The starting design is a nanobody of 122 residues that has no well-defined position on its target, a PEP-CTERM protein-sorting domain-containing protein from unclassified Verrucomicrobiota. All structures and binding effects here are computed, not measured.

The target sequence, possibly a single domain: MGRLNFTNNNGTTLNFEGSNSEKSALEFMYDTAEYKEFAQQGIDVGIGINNKSKLDFISDYEIVVELAGAVEVGDNFMLIDGETATAITVADAFTKGENIKVKLNGNELNTDDWDFVFSNGDLSITMLATIPEPAVYAAVAGALSLALAAAHRRKF

The starting binder, numbered sequentially like the target: QVQLQESGGGLVQAGGSLRLSCAASGSNFSLYNFGWYRQAPGKEREFVATISPSGLTAYADSVKGRFTISRDNAKNTVYLQMNSLKPEDTAVYYCAVNTAFGSRRPSKYDYWGQGTQVTVSS

This is the structural model for those sequences.
């Protein structure tokens, strides 16, 4: 679990635009206990958008948040942390279960169990339900995966 | 909108204790992340403590072990218990709200209180 910063002074814009047959995906993979430890230490995680850089969510995209562990009501997970209110632009609206999805321990959560906050250049999710950790396994896959599973490459 | 009002500041001798309160008005108090910040004359505003809606807390290294942040959702109030106070704790203390836990940058806090003065004499 780590941090990716976009700080290019040339105003790099990263576009999320899928094709007719395949969505452009952005995935966040958080171990919930590790996230809380980093947050308590003041260590930033997720994507930082600084200076003139921007993320544009255009069409045929999805954001997938994969959580491993347990969650409690009020747990909040930062996804995208923008320096300015215009760091993130969305052609349409973010919509739970359509272009933003949350999985917990491999299972997609009901949209009643969480919400997103999109404000002042920040995108985060907040839990609305307490869900204990399953007793099944203790496998640790502590890796930041910023998978741009787009059907095409962007040129800079 | 959220309005925040701090209270509980004052003059205290070194080694003493104070408890600050932050009364919040507005709906959805139980969903807010709260922070305490402080600013001494001629210095930048610095992070002191934060608490999430689920009760997860974080502290600046300079106050860890001496200060405790807590919240009471029934009273819409956040507290900062300050023990073993030192002269360097002298500052105006501000309560603030943001929508994301973990950020310590003041620019990420949308609403601020007016501040309460804490003065620790040697």
């Amino acid at each position: 679990m780590g941090r990716l910063n976009f700080t290019n002074n040339n105003g790099t814009t990263l576009n999320f635009e899928g094709s007719n047959s395949e969505k452009s995906a952005l995935e966040f993979m958080y171990d919930t206990a590790e996230y809380k430890e980093f947050a308590q230490q003041g260590i930033d995680v997720g994507i930082g958008i600084n200076n003139k850089s921007k993320l544009d969510f255009i069409s045929d995209y999805e954001i997938v948040v994969e959580l491993a562990g347990a969650v409690e009501v009020g747990d909040n997970f930062m996804l995208i942390d923008g320096e300015t209110a215009t760091a993130i632009t969305v052609a349409d609206a973010f919509t739970k279960g359509e272009n933003i999805k949350v999985k917990l321990n491999g299972n997609e959560l009901n949209t009643d169990d969480w919400d997103f906050v999109f404000s002042n250049g920040d995108l985060s999710i907040t839990m609305l339900a307490t869900i204990p950790e399953p007793a099944v396994y203790a496998a640790v896959a502590g890796a930041l995966s910023l998978a741009l599973a787009a059907a095409h490459r962007r040129k800079f | 909108q959220v309005q925040l009002q701090e209270s509980g500041g004052g003059l205290v001798q070194a080694g003493g204790s104070l408890r600050l309160s932050c009364a919040a008005s507005g709906s959805n108090f139980s969903l807010y992340n709260f922070g305490w910040y402080r600013q001494a004359p001629g210095k930048e505003r610095e992070f002191v403590a934060t608490i999430s809606p689920s009760g997860l807390t974080a502290y600046a290294d300079s106050v860890k072990g001496r200060f405790t942040i807590s919240r009471d959702n029934a009273k819409n109030t956040v507290y900062l218990q300050m023990n073993s106070l030192k002269p360097e704790d002298t500052a105006v203390y501000y309560c603030a709200v943001n929508t994301a836990f973990g950020s310590r940058r003041p620019s990420k806090y949308d609403y601020w209180g007016q501040g309460t003065q804490v003065t620790v004499s040697s």

What does p.Asn98Gly do in CDR3, the binder's third recognition loop?

Result: Predicted binding is improved, and this becomes the working design. The binder now has a defined position, although Gly98 makes no lasting contact with the target. The effect may be indirect, with glycine letting the loop take a shape that fits.

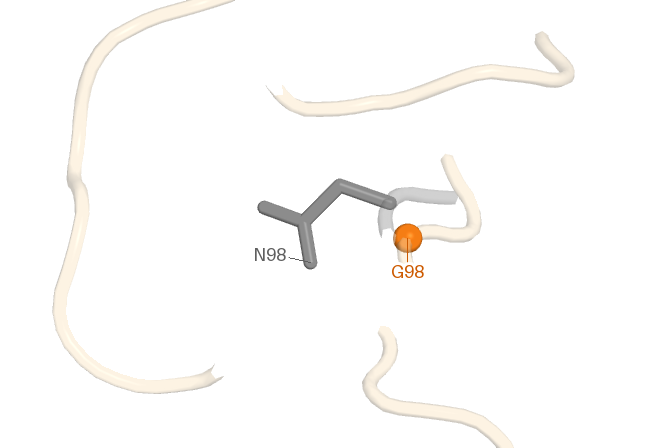
The p.Asn98Gly site, with no target residue near enough to draw; close-ups show old side chains in gray, new ones in orange and target residues in blue. Only one of the repeated predictions is pictured each time, with dashes for its possible hydrogen bonds; the discussion ignores those that don't recur across predictions.

How does a polar side chain fare in CDR2, with p.Leu56Gln?

Result: A large predicted loss. Binder Leu56 rests against target Lys36 and Gln40, whereas the variant cannot be placed reliably. Lysine and glutamine have hydrocarbon stems beneath their polar tips, and leucine probably suits those stems better.

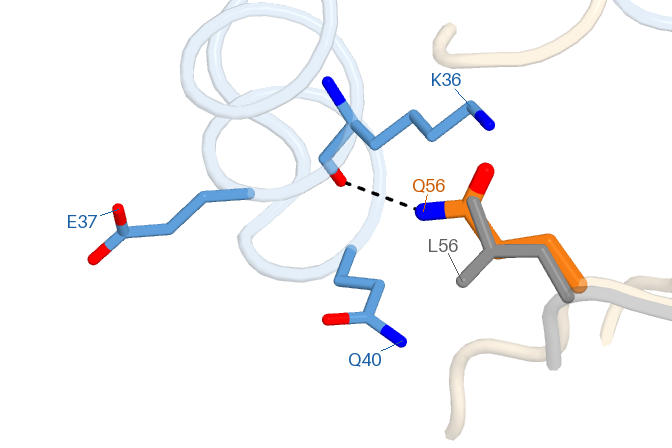
Substitution p.Leu56Gln beside target Lys36, Glu37 and Gln40.

What if p.Leu56Glu, p.Thr57Ser and p.Arg105Tyr come together?

Result: Predicted binding is greatly reduced, and no clear pose remains. In the working design, Leu56 lies on target Lys36 and Gln40, and the Thr57 backbone hydrogen-bonds to that glutamine. Binder Arg105 forms a salt bridge with target Asp81, though close to the like charge of target Arg3. This round cannot separate the three effects.

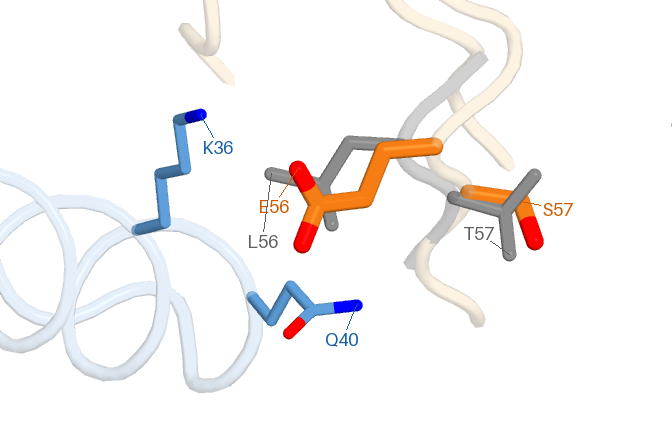
Substitutions p.Leu56Glu and p.Thr57Ser laid onto the earlier pose, with target Lys36 and Gln40.

What comes of stiffening CDR3 with p.Gly102Pro?

Result: Predicted binding is essentially unchanged, so glycine stays. Binder Gly102 only grazes target Ala39, Gly42 and Asp44. Proline keeps no regular contact, and binder Thr99 stops packing against target Val117, apparently at little cost.

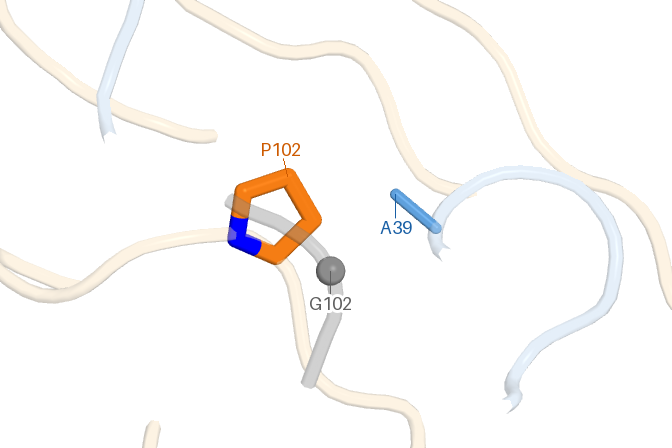
Substitution p.Gly102Pro near target Ala39.

What does p.Leu56Glu do alone?

Result: The predicted loss is large. The leucine's fit against target Lys36 and Gln40 gives way to an uncertain pose. A nearby lysine does not guarantee a useful salt bridge, and this substitution could by itself account for the third round.

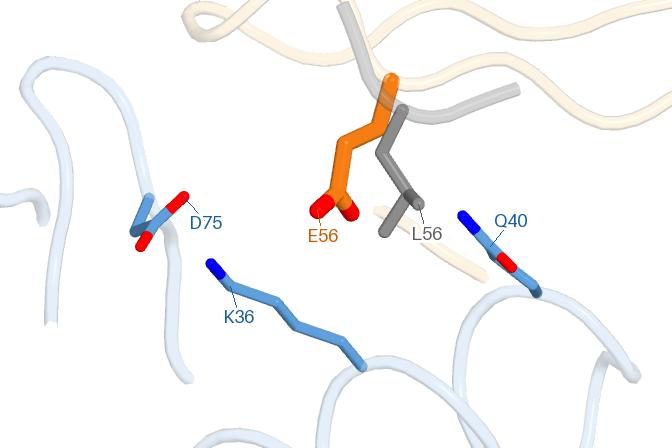
Substitution p.Leu56Glu with target Lys36, Gln40 and Asp75.

How about p.Leu31Ala in CDR1, with p.Arg104Tyr and p.Asp110His in CDR3?

Result: Predicted binding is sharply reduced, leaving the binder without a settled position. Beforehand, its Leu31 brushes target Val73 and Leu128, and its Asp110 hydrogen-bonds to target Asn120. Its Arg104 bonds to the backbone of target Gln40 and lies over target Gly42. Disturbing any of these could matter.

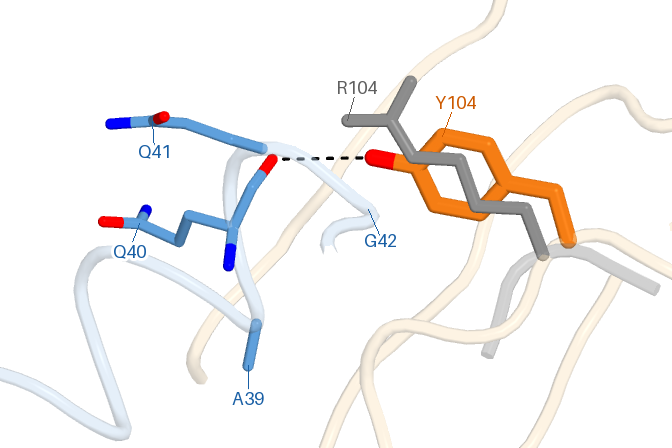
Substitution p.Arg104Tyr with target Ala39, Gln40, Gln41 and Gly42.

What happens when p.Ala58Phe adds a ring to CDR2?

Result: There is a large predicted loss. Binder Ala58 sits against target Gln40, and with phenylalanine no dependable pose emerges. A space that suits a methyl group is probably too tight for a ring.

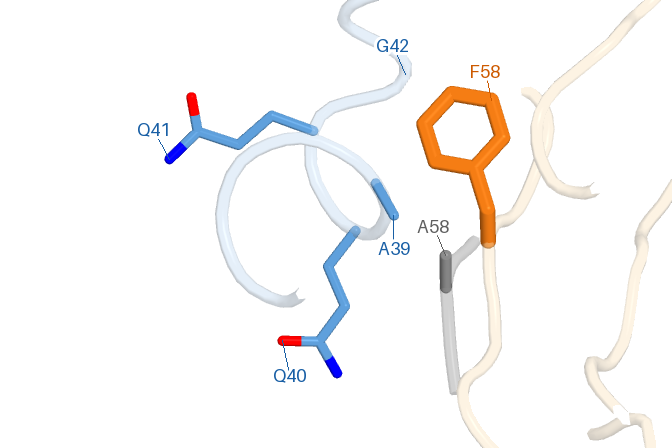
Substitution p.Ala58Phe beside target Ala39 through Gly42.

And one hydrophobic side chain for another, p.Leu56Met?

Result: Predicted binding is reduced, though less than with glutamine or glutamate. Methionine still lies against target Lys36 and Gln40. The series suggests that nonpolar character preserves the contact, while leucine's branched, less flexible shape fits best. Leucine stays.

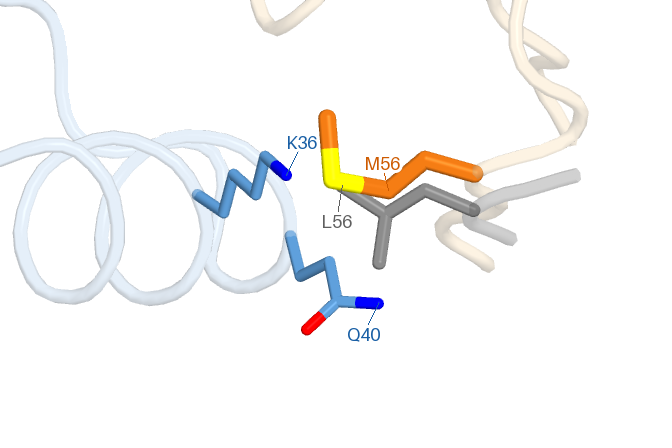
Substitution p.Leu56Met with target Lys36 and Gln40.

What follows from p.Ser54Leu, p.Ala58Asn and p.Ala100Asn?

Result: A large predicted loss, with the pose no longer defined. In the working design, Ser54 hydrogen-bonds to target Asp75, Ala58 meets target Gln40, and Ala100 skims target Asn76 and Met78. All three side chains grow and a hydroxyl disappears, so crowding and a lost bond are both plausible causes.

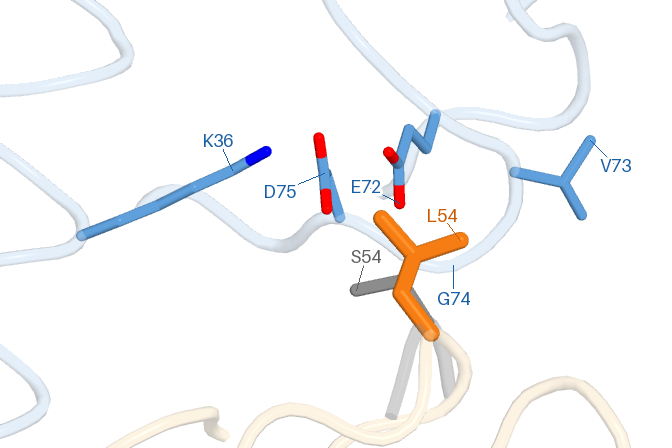
Substitution p.Ser54Leu laid onto the earlier pose, with target Lys36 and Glu72 through Asp75.

How does CDR3 respond to p.Phe101Gly, p.Arg104Lys and p.Arg105Lys?

Result: Predicted binding is strongly reduced, and the variant finds no clear position. Binder Phe101 had leaned on target Ala39 and made a backbone hydrogen bond to target Asn76, while the arginines engaged target Gln40, Gly42 and Asp81. Charge is preserved, so the cause may be the missing ring, a looser backbone or lysine's different bonding geometry.

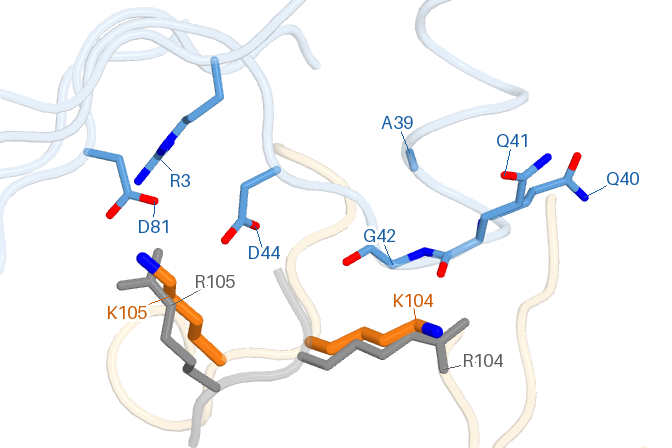
Substitutions p.Arg104Lys and p.Arg105Lys laid onto the earlier pose, with target residues including Arg3, Gln40, Gly42 and Asp81.

What does p.Pro53Tyr do in CDR2?

Result: It brings a large predicted loss. Binder Pro53 nestles against target Gly74, but the tyrosine variant has no reliable placement. So close to the target's backbone, there may be no room for it.

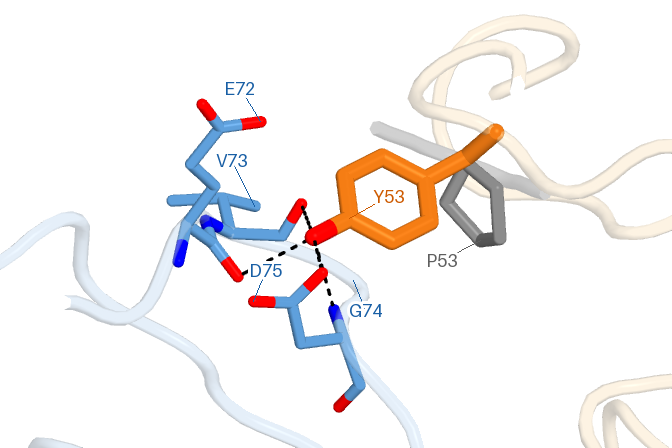
Substitution p.Pro53Tyr beside target Glu72, Val73, Gly74 and Asp75.

And p.Pro53Gly at the same position?

Result: Predicted binding is improved, and Gly53 joins the working design. It touches target Val73 and Gly74 only lightly, while binder Phe101 gains a backbone hydrogen bond to target Tyr35. Less bulk and a freer backbone may let the loops settle, which also fits the tyrosine outcome.

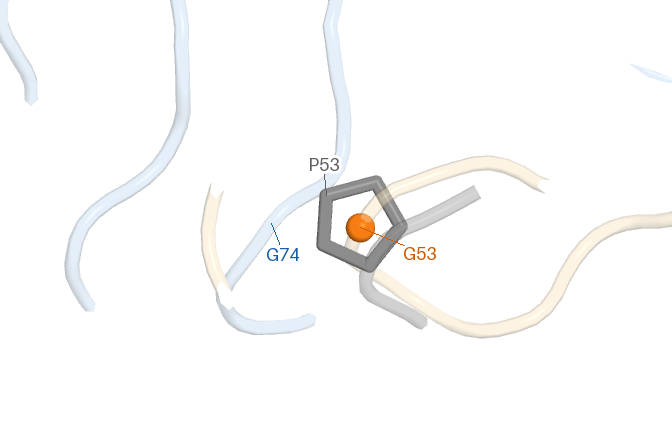
Substitution p.Pro53Gly next to target Gly74.

What does glycine do in CDR3, with p.Arg104Gly?

Result: Predicted binding is greatly reduced. The arginine's hydrogen bond to the backbone of target Gln40 and its contact with target Gly42 both vanish, as does the bond from binder Phe101 to target Tyr35. This round isolates Arg104, whose long reach appears to anchor the loop.

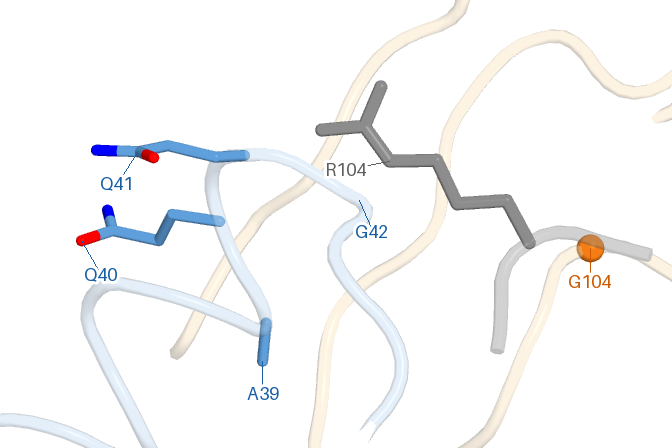
Substitution p.Arg104Gly with target Ala39 through Gly42.

How does p.Thr99Leu fare?

Result: A predicted gain, and the substitution is carried forward. Like threonine, leucine makes a backbone hydrogen bond to target Asn76 and rests on target Val117, while binder Phe101 loses its packing against target Ala39. Leucine may be a better hydrophobic partner for valine, but the contacts alone do not explain the gain.

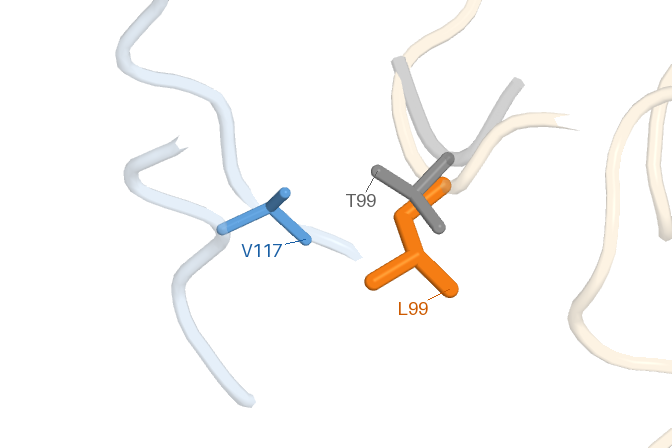
Substitution p.Thr99Leu beside target Val117.

What about p.Gly102Val, p.Arg105Asp and p.Ser107Thr together?

Result: Predicted binding is improved, and all three enter the working design. Binder position 102 trades a faint touch on target Asp44 for a backbone hydrogen bond to target Asn76. Position 105 gives up its salt bridge to target Asp81 and its bond to the backbone of target Gly82, and position 107 no longer grazes target Asn120.

Elsewhere, binder Asn33 gains a hydrogen bond to target Asn76, which binder Phe101 releases. Binder Ser54 bonds backbone to backbone with target Gly74, and binder Ala100 takes over from Leu99 in packing against target Val117. The gain may come from this rearrangement, and no single substitution can claim it.

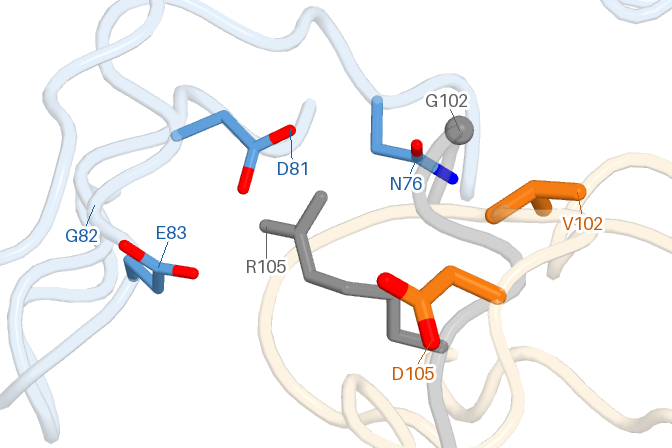
Substitutions p.Arg105Asp and p.Gly102Val with target Asn76, Asp81, Gly82 and Glu83.

Where do p.Ser52Thr, p.Leu99His and p.Arg104Thr lead?

Result: To a large predicted loss and an unresolved pose. Binder Ser52 and Leu99 had only slight contact with target Asn76 and Val117, respectively, whereas binder Arg104 held target Gln40 and Gly42. Losing the arginine is the likeliest cause, given p.Arg104Gly, though the others may contribute.

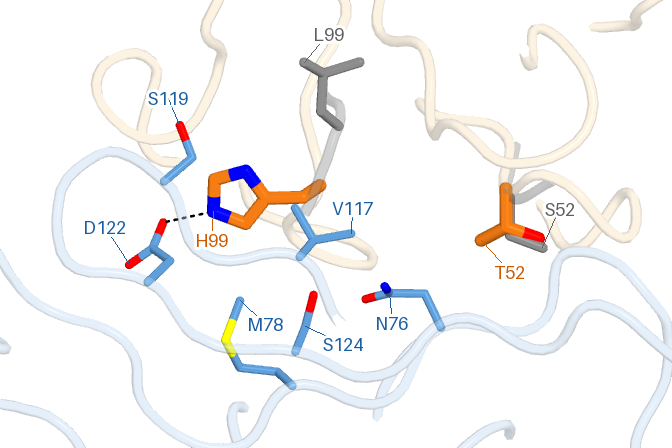
Substitutions p.Leu99His and p.Ser52Thr with target residues including Asn76, Met78 and Val117.

What happens when p.Thr107Ser restores the original serine?

Result: Predicted binding is about unchanged, and the working design keeps threonine. Neither side chain holds a contact with the target, which suggests that p.Ser107Thr added little to the earlier combined gain.

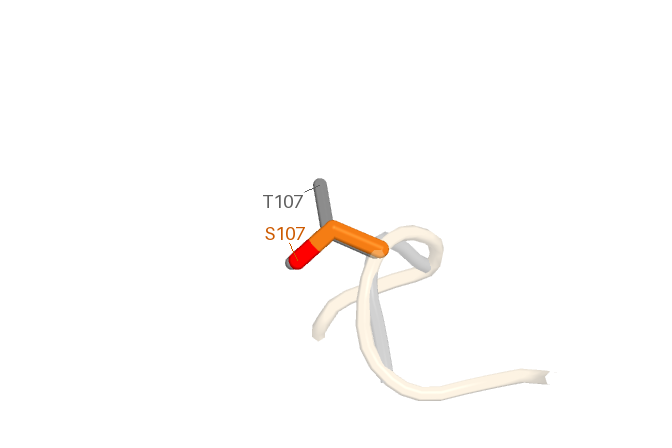
The p.Thr107Ser site, with no target residue near enough to draw.

The best design overall carries p.Pro53Gly, p.Asn98Gly, p.Thr99Leu, p.Gly102Val, p.Arg105Asp and p.Ser107Thr. Its predicted binding is greatly improved over the start, and its interface is modelled with confidence.

Its sequence: QVQLQESGGGLVQAGGSLRLSCAASGSNFSLYNFGWYRQAPGKEREFVATISGSGLTAYADSVKGRFTISRDNAKNTVYLQMNSLKPEDTAVYYCAVGLAFVSRDPTKYDYWGQGTQVTVSS

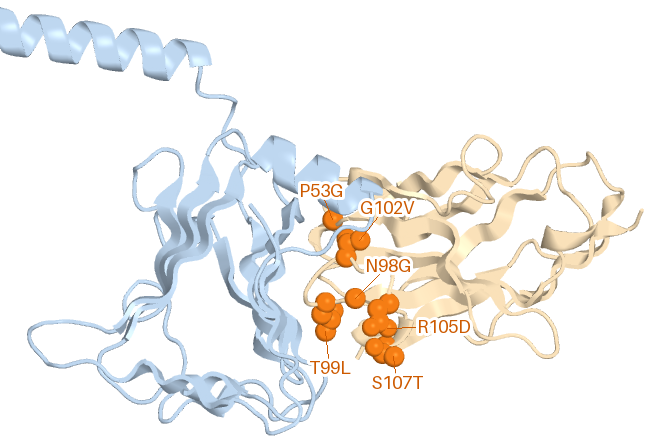
The final complex, with the target in pale blue, the binder in pale orange and side chains that differ from the start as orange spheres.

So what does this target want? At its helical patch around Lys36 and Gln40, the predictions favor a branched hydrophobic leucine at binder position 56, a small alanine at 58 and a backbone hydrogen bond from 57. They also favor arginine at 104, long enough to reach the backbone of target Gln40.

Along the target's strands, they favor hydrogen bonds flanked by nonpolar packing. Binder Ser54 bonds to target Gly74 and Asp75, and binder Asn33 and the Val102 backbone bond to target Asn76. Binder Ala100 meets target Val117 and Ser124, binder Phe101 covers target Met78, Asp81, Asp122 and Ser124, and binder Leu31 rests on nearby target Leu128. Binder Lys108 supplies the positive charge for target Asp81 and Asp122. These roles are read from the modelled complex rather than isolated by single substitutions.

Finally, the predictions favor glycine at binder positions 53 and 98, probably for loop shape, and leucine over threonine at 99. They argue against polar or acidic side chains at 56, aromatic bulk at 53 or 58, and removing the arginine at 104.